# Shaping a minibinder against a SnoaL-like domain

The target is a SnoaL-like domain protein from Roseobacteraceae, and the sequence used may be one domain of a longer chain.

Target sequence: MPPKVIRKAEGRARHEARAEDIALALMGVGPLPCDMFAVDATWERGTEVPAAGRSAIVKIFEDLTAPDTITVDQVVSHGKAASVSGRLTRGTQSRIFCHVIRHTNETATKIAQVVSFEHSGGRNGI

The starting binder, 65 residues long: MSEREIFKKYFLLNKKVQEDPSPEVLKAVYKKIERLKKEYANDEFFQFLFDAQLDLIKEELKKKQ

Computed backbone of the complex, before any changes:
């Protein structure tokens, strides 16, 4: 069964929609072409050693598993950067996540850097 | 302080709100995000992000009155 994706807003601007799609893919939901990352892009996940380069990032994607549900709570886009945060479930476990995504330029052609955090956490009504 | 460190602090503050969205936690997190905003004033995106979150917390506090 495909994961259930819950979006908090409709009619997002183009840069916000792109950021949301990138973030979903970073969490194992939906495809993301590997060439969207700059050759020297980095992805830092929590306290793990940063993945340096497109090739290292692609290897991480091979190991991602989709959540049962994922809810996108906030998408903020400004200039070259965006932030996406939300919640997900895996079985009975709830987790929260966030990403800051920086592009190489303001036309958002390539991803240069991602910093992500994920933590166990209870669901709430915010 | 680095972008990673600031974003981690921001994430953990939002985690506290997710776990306990009481007016007391919302008010405390609001003040702490204001402090982060002053401490990391040199990044336009984070200023924009922090302002957006402060507005959301303010609106949530209004709902709980």
């Amino acid at each position: 069964m495909p994961p259930k994706v819950i979006r908090k807003a409709e009619g997002r601007a183009r840069h916000e929609a792109r950021a949301e799609d990138i973030a979903l893919a970073l969490m194992g939901v939906g495809p993301l072409p590997c060439d969207m990352f700059a050759v020297d892009a980095t992805w830092e996940r929590g306290t793990e050693v940063p993945a340096a380069g497109r090739s290292a990032i692609v290897k991480i994607f091979e190991d991602l598993t989709a959540p049962d549900t994922i809810t996108v709570d906030q998408v903020v886009s400004h200039g070259k950067a965006a932030s996406v945060s939300g919640r997900l479930t895996r079985g009975t476990q709830s987790r929260i996540f966030c990403h800051v995504i920086r592009h190489t330029n303001e036309t958002a052609t390539k991803i240069a850097q991602v910093v992500s955090f994920e933590h166990s956490g209870g669901r709430n009504g915010i | 302080m680095s972008e990673r460190e600031i974003f981690k602090k921001y994430f953990l503050l939002n985690k506290k709100v997710q776990e306990d969205p009481s007016p007391e936690v919302l008010k405390a997190v609001y003040k702490k995000i204001e402090r982060l905003k002053k401490e990391y004033a040199n990044d336009e995106f984070f200023q924009f992000l922090f302002d957006a979150q402060l507005d959301l917390i303010k609106e949530e506090l209004k709902k709980k009155q």

The site is mostly a face of β-strands. The binder's first helix lays Phe7 and Phe11 across a patch that includes target Ile96, Cys98, Val100 and Phe117, while its third helix runs past target Gln74, Val76 and His78. All structures and outcomes here are computational predictions, with no experiment to confirm them. Each mutant is made from the incumbent, the best design so far, and compared with it.

## The margins of the site

Binder Gln18 rests against target Arg87, and Q18M swaps its amide for a flexible thioether. The mutant scores level with the incumbent and is not kept. Methionine retains Arg87 and reaches target Ile96, but contacts lost by binder Glu3 and Phe45 may offset that gain.

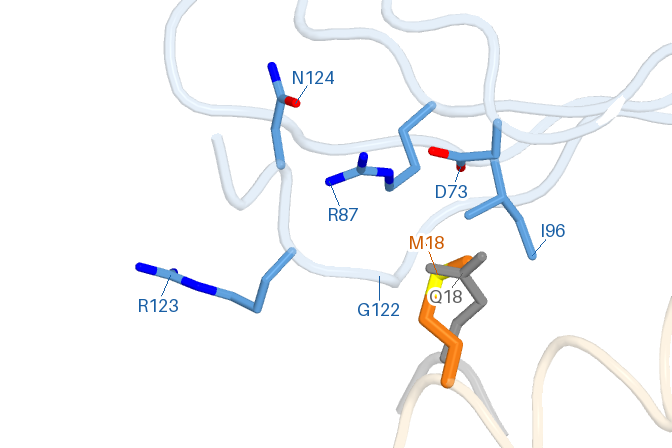
Q18M, with the old side chain in gray, the new one in orange, and target residues including Asp73, Arg87 and Ile96 in blue. Each close-up shows one of several predicted models, with close polar atoms joined by dashes; the description keeps to bonds found in a majority of the models.

F48W enlarges the binder ring that lies against target Val76 and His78. It scores below the incumbent. Tryptophan holds only His78, which suggests that the larger ring fits this spot poorly.

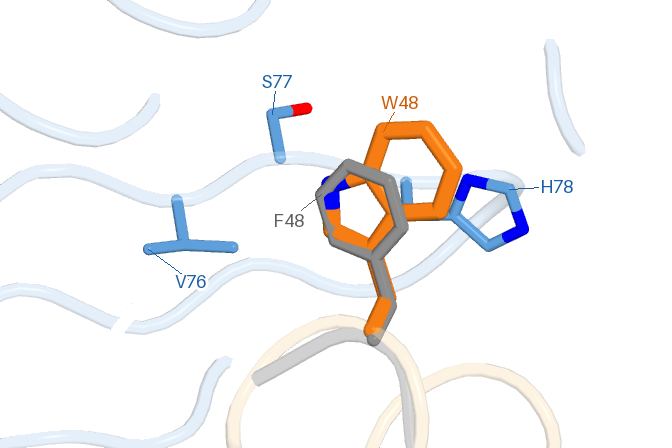
F48W beside target Val76, Ser77 and His78.

K15V shortens binder Lys15, which touches target Ile96 and His119. This mutant scores above the incumbent and replaces it. Valine has the same partners, so the contacts alone don't explain the gain. A compact hydrophobe may suit Ile96 better than a long, charged chain does.

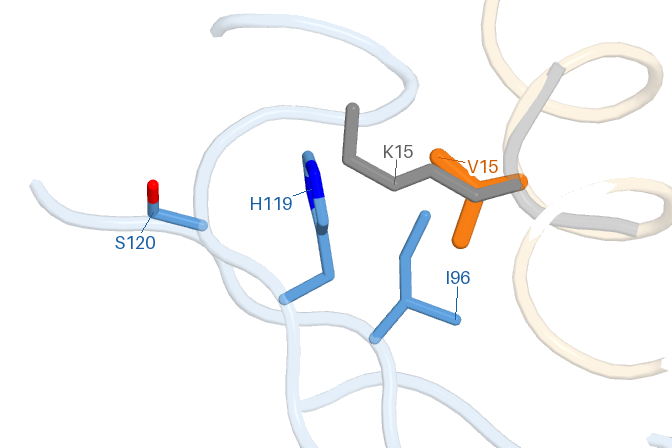
K15V with target Ile96, His119 and Ser120.

Binder Gln53 hydrogen-bonds to target Gln74, and Q53I makes it nonpolar. The result falls below the incumbent. Isoleucine finds no lasting partner, and although the backbone of binder Ala52 picks up Gln74, binder Phe7 loses contacts and Asp43 loses its salt bridge to target Arg102. The amide probably helps position the third helix.

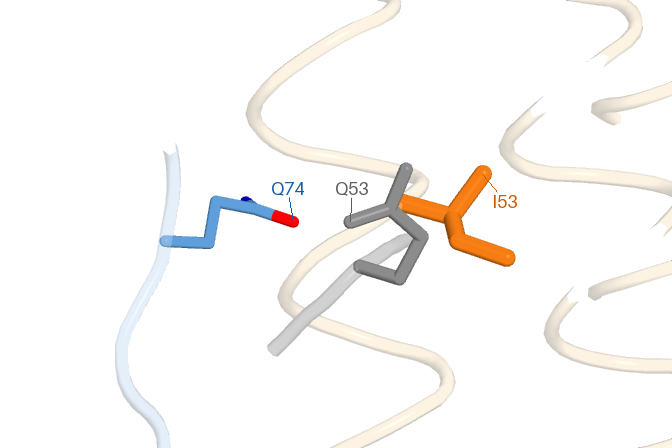
Q53I opposite target Gln74.

E44D trims a methylene from binder Glu44, which leans on target His78 and hydrogen-bonds to it. The score is essentially unchanged, so glutamate stays. Aspartate only grazes the histidine, implying that this hydrogen bond contributes little.

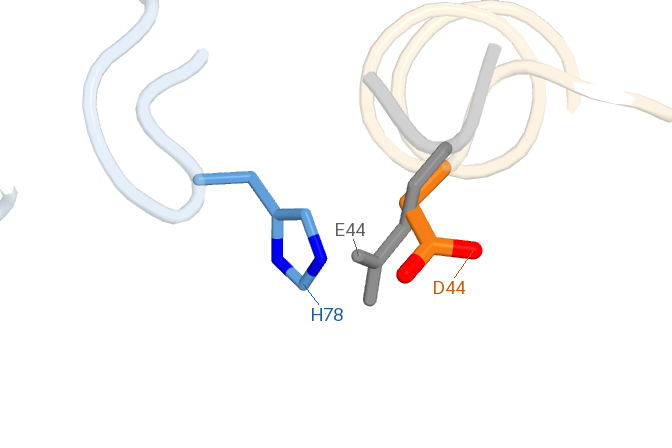
E44D next to target His78.

## The aromatic side chains on the sheet

Binder Phe11 sits between two target stretches, Ile96 to Cys98 and Phe117 to His119. F11Y adds a hydroxyl to it, and the mutant scores far below the incumbent. Tyrosine hydrogen-bonds to the backbone of target Ile96 and His119 but loses Phe97 and Glu118. The new bonds apparently cannot repay the cost of burying a polar group and disturbing the ring's fit.

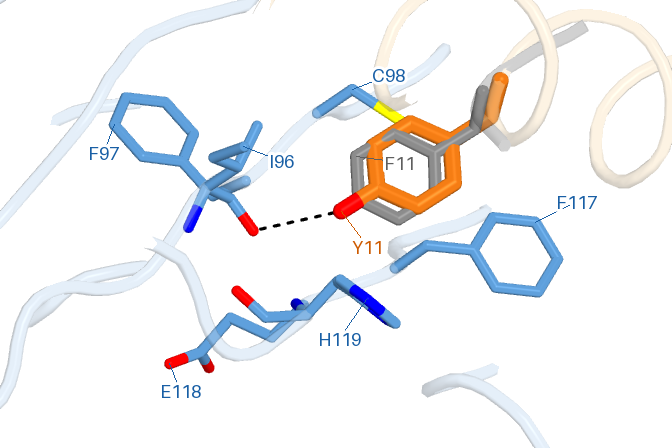
F11Y among target Ile96, Cys98, Phe117 and His119.

F48V replaces the binder ring on target Val76 and His78 with a small branched side chain. It scores above the incumbent and is carried forward alongside K15V. Valine touches target His78 and Ala81, and the binder shifts: its Tyr10 now hydrogen-bonds to target Ser83, while its Phe7 and Phe11 give up some contacts. Taken with the tryptophan result, this suggests that less bulk here lets the helices settle more favorably.

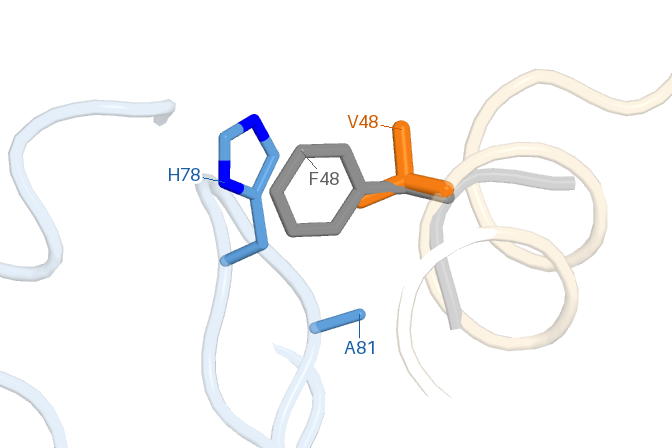
F48V near target His78 and Ala81, with the old binder laid onto the new pose.

In this pose, binder Phe45 nestles among target Lys80, Ala81, Val100, Ile101 and Arg102. F45L keeps it hydrophobic but removes the ring. The score drops far below the incumbent's. Leucine reaches only Ala81, the binder moves, and its Tyr10 parts from target Ser83. The ring's breadth seems necessary to span these strands.

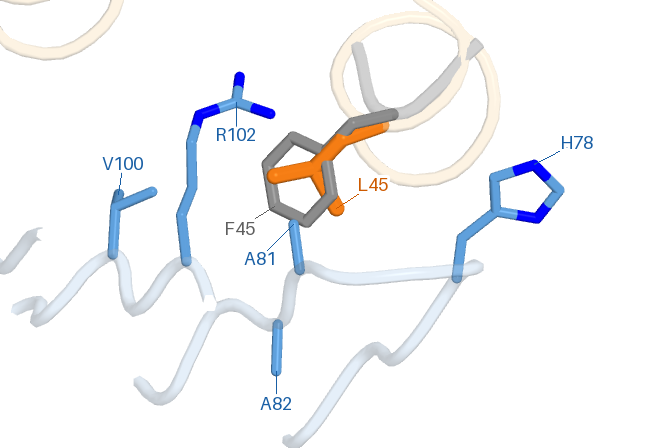
F45L with target Ala81, Val100 and Arg102, the old binder superimposed on the new pose.

## Along the first helix

Binder Arg4 forms a salt bridge with target Glu44 and a hydrogen bond to the backbone of target Gly46. R4K scores on a par with the incumbent, which stays. Lysine keeps just the salt bridge, so the backbone bond looks dispensable.

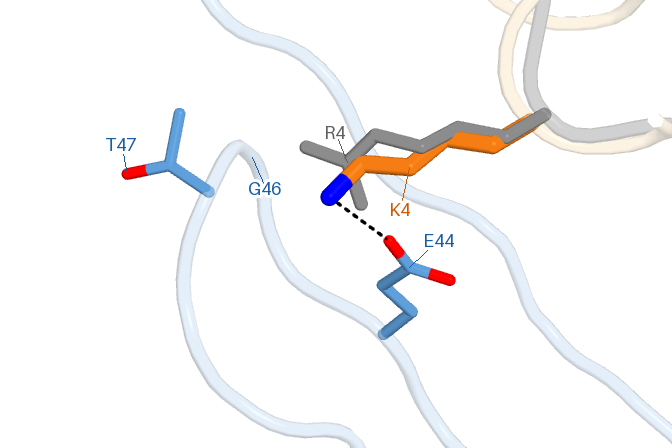
R4K beside target Glu44, Gly46 and Thr47.

F11K puts a charged chain in place of the binder ring that now contacts target Cys98, Phe117, Glu118 and His119. This mutant lands far below the incumbent. No reliable bound arrangement emerges, so its contacts cannot be read. As with tyrosine, the likely trouble is a polar group on a patch that prefers a plain hydrophobic ring.

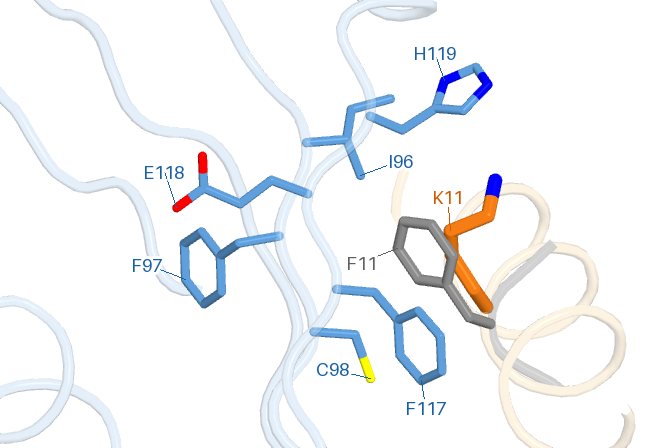
F11K laid onto the earlier design's pose, among target Ile96, Cys98, Phe117 and His119.

Binder Glu19 only brushes target Ile96, and E19S makes it small and neutral. It scores below the incumbent. Serine skims target Ile96, Gly121 and Gly122, and binder Asn14 loses its hydrogen bond to target Gln74. The local contacts explain little, though serine's weaker preference for helices may play a part.

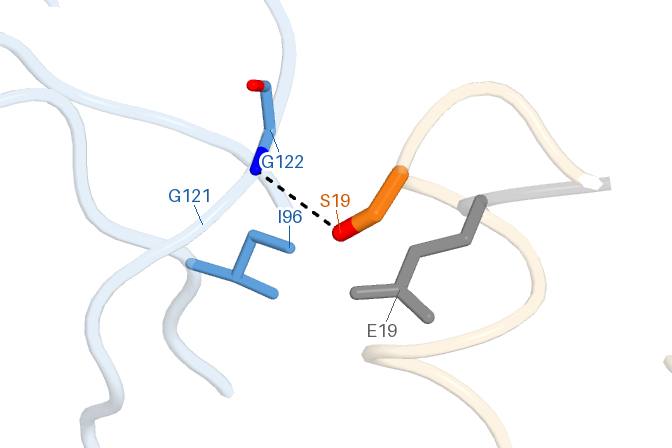
E19S near target Ile96, Gly121 and Gly122.

R4L takes the charge from binder Arg4, the partner of target Glu44 and Gly46. The mutant comes in below the incumbent. Leucine lies against target Glu44 and Phe117, but the pose shifts and binder Tyr10 leaves target Ser83 and Val100. Since lysine is tolerated, the positive charge is probably what counts.

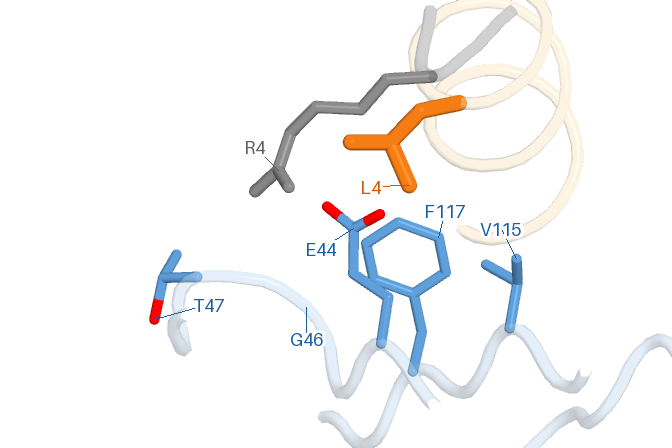
R4L with target Glu44, Gly46 and Phe117.

Binder Gln18 now hydrogen-bonds to target Asp73 and touches target Ile96. With Q18I, the design scores above the incumbent and takes its place. Isoleucine fits against target Asp73, Ser85, Gly86, Arg87 and Ile96. Binder Phe11 also regains target Ile96 and Phe97, and binder Leu56 meets target Val76. A rigid, branched side chain may fill this spot better than methionine, although methionine was tried before the pose changed.

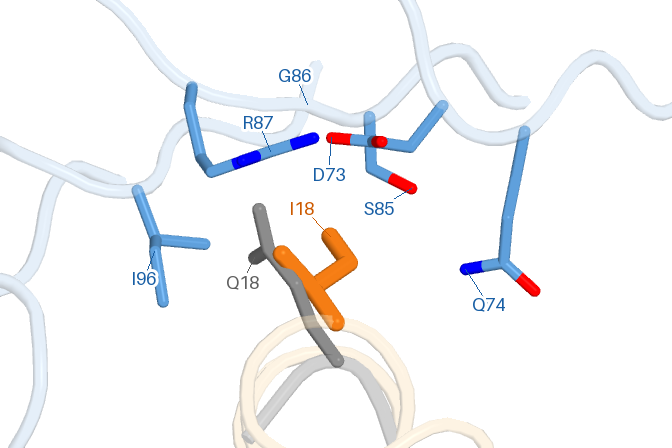
Q18I among target Asp73, Ser85, Arg87 and Ile96.

R4K comes up again on this new background, where binder Arg4 still engages target Glu44 and Gly46. It scores about even with the incumbent, and arginine remains. Lysine preserves the salt bridge, again pointing to charge as the useful feature.

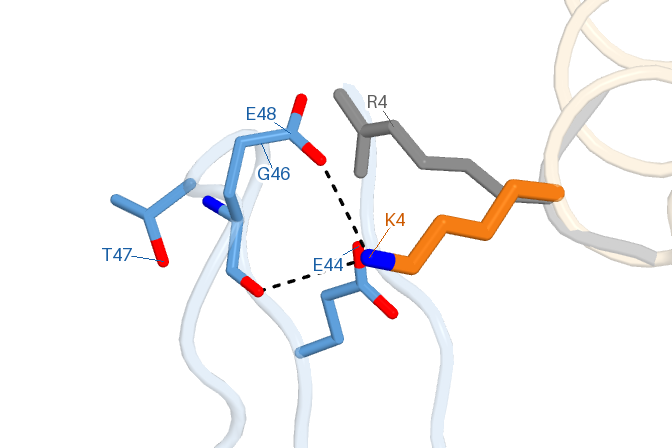
R4K with target Glu44, Gly46, Thr47 and Glu48.

## The target strand from Gln74 to His78

V48D puts an acid where binder Val48 touches target His78 and Ala81. The score hardly moves, and valine is retained. Aspartate keeps His78 but sits near the like charge of target Glu106, perhaps balanced by new contacts from binder Asn14, Leu49 and Ala52. Small size appears to matter more here than hydrophobicity.

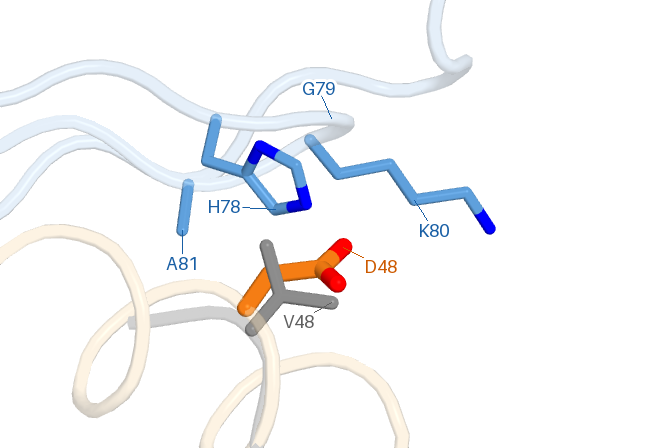
V48D beside target His78, Lys80 and Ala81.

Binder Asn14 hydrogen-bonds to target Gln74, and N14R makes it long and positive. This one scores below the incumbent. Arginine makes only glancing contact with target Asp73, Gln74 and Ser85, and the binder shifts, pulling its Tyr10 off target Ser83 and Val100. The side chain may be too long for the incumbent's pose.

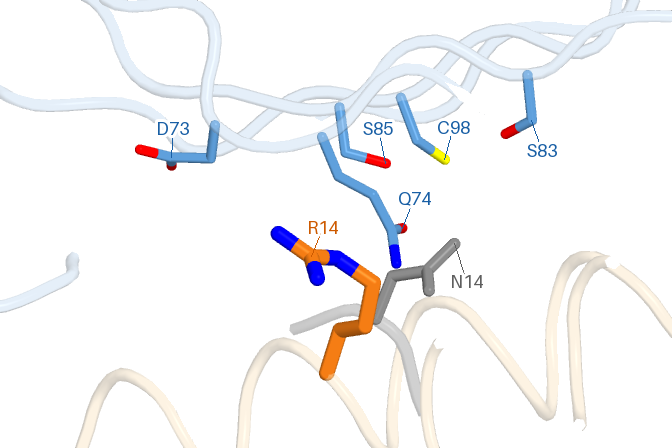
N14R near target Asp73, Gln74, Ser83 and Ser85.

Q53E turns binder Gln53, also hydrogen-bonded to target Gln74, into an acid of nearly the same shape. It scores far below the incumbent. Glutamate scarcely reaches Gln74, and in a shifted pose binder Tyr10 trades target Ser83 for Gln74. Neither glutamate nor isoleucine has a side-chain hydrogen-bond donor, which may explain why both fare worse than glutamine.

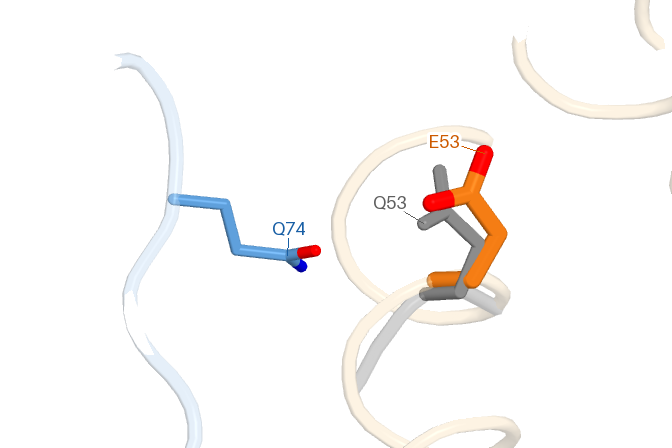
Q53E opposite target Gln74, with the old binder laid onto the new pose.

## The interface as a whole

The best design is K15V/Q18I/F48V, which scores far above the start and has a confidently predicted interface.

Its sequence: MSEREIFKKYFLLNVKVIEDPSPEVLKAVYKKIERLKKEYANDEFFQVLFDAQLDLIKEELKKKQ

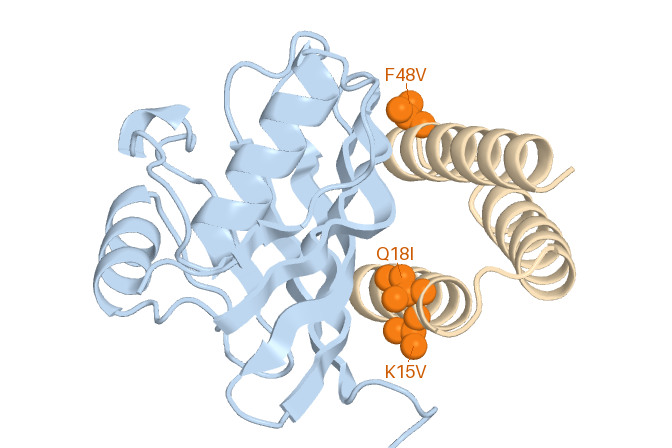
The whole final complex, with the target in pale blue, the binder in pale orange, and side chains that differ from the start as orange spheres.

The predictions favor a binder anchored by phenylalanines at positions 11 and 45, the first over target Cys98 and Phe117, the second spanning target Ala81 and Val100. Around them, they favor branched hydrophobes at binder positions 15 and 18, against target Ile96, and a small residue at 48, beside target His78. Binder Phe7 and Tyr10 also lie on the sheet. Neither is substituted, but several lower-scoring mutants lose the bond from Tyr10 to target Ser83.

Among the polar contacts, the predictions favor a positive charge at binder position 4, facing target Glu44, and neutral amides at 14 and 53, facing target Gln74. On the binder, they argue against a hydroxyl or charge at 11, leucine at 4 or 45, a bulky ring at 48, arginine at 14, serine at 19, and isoleucine or glutamate at 53.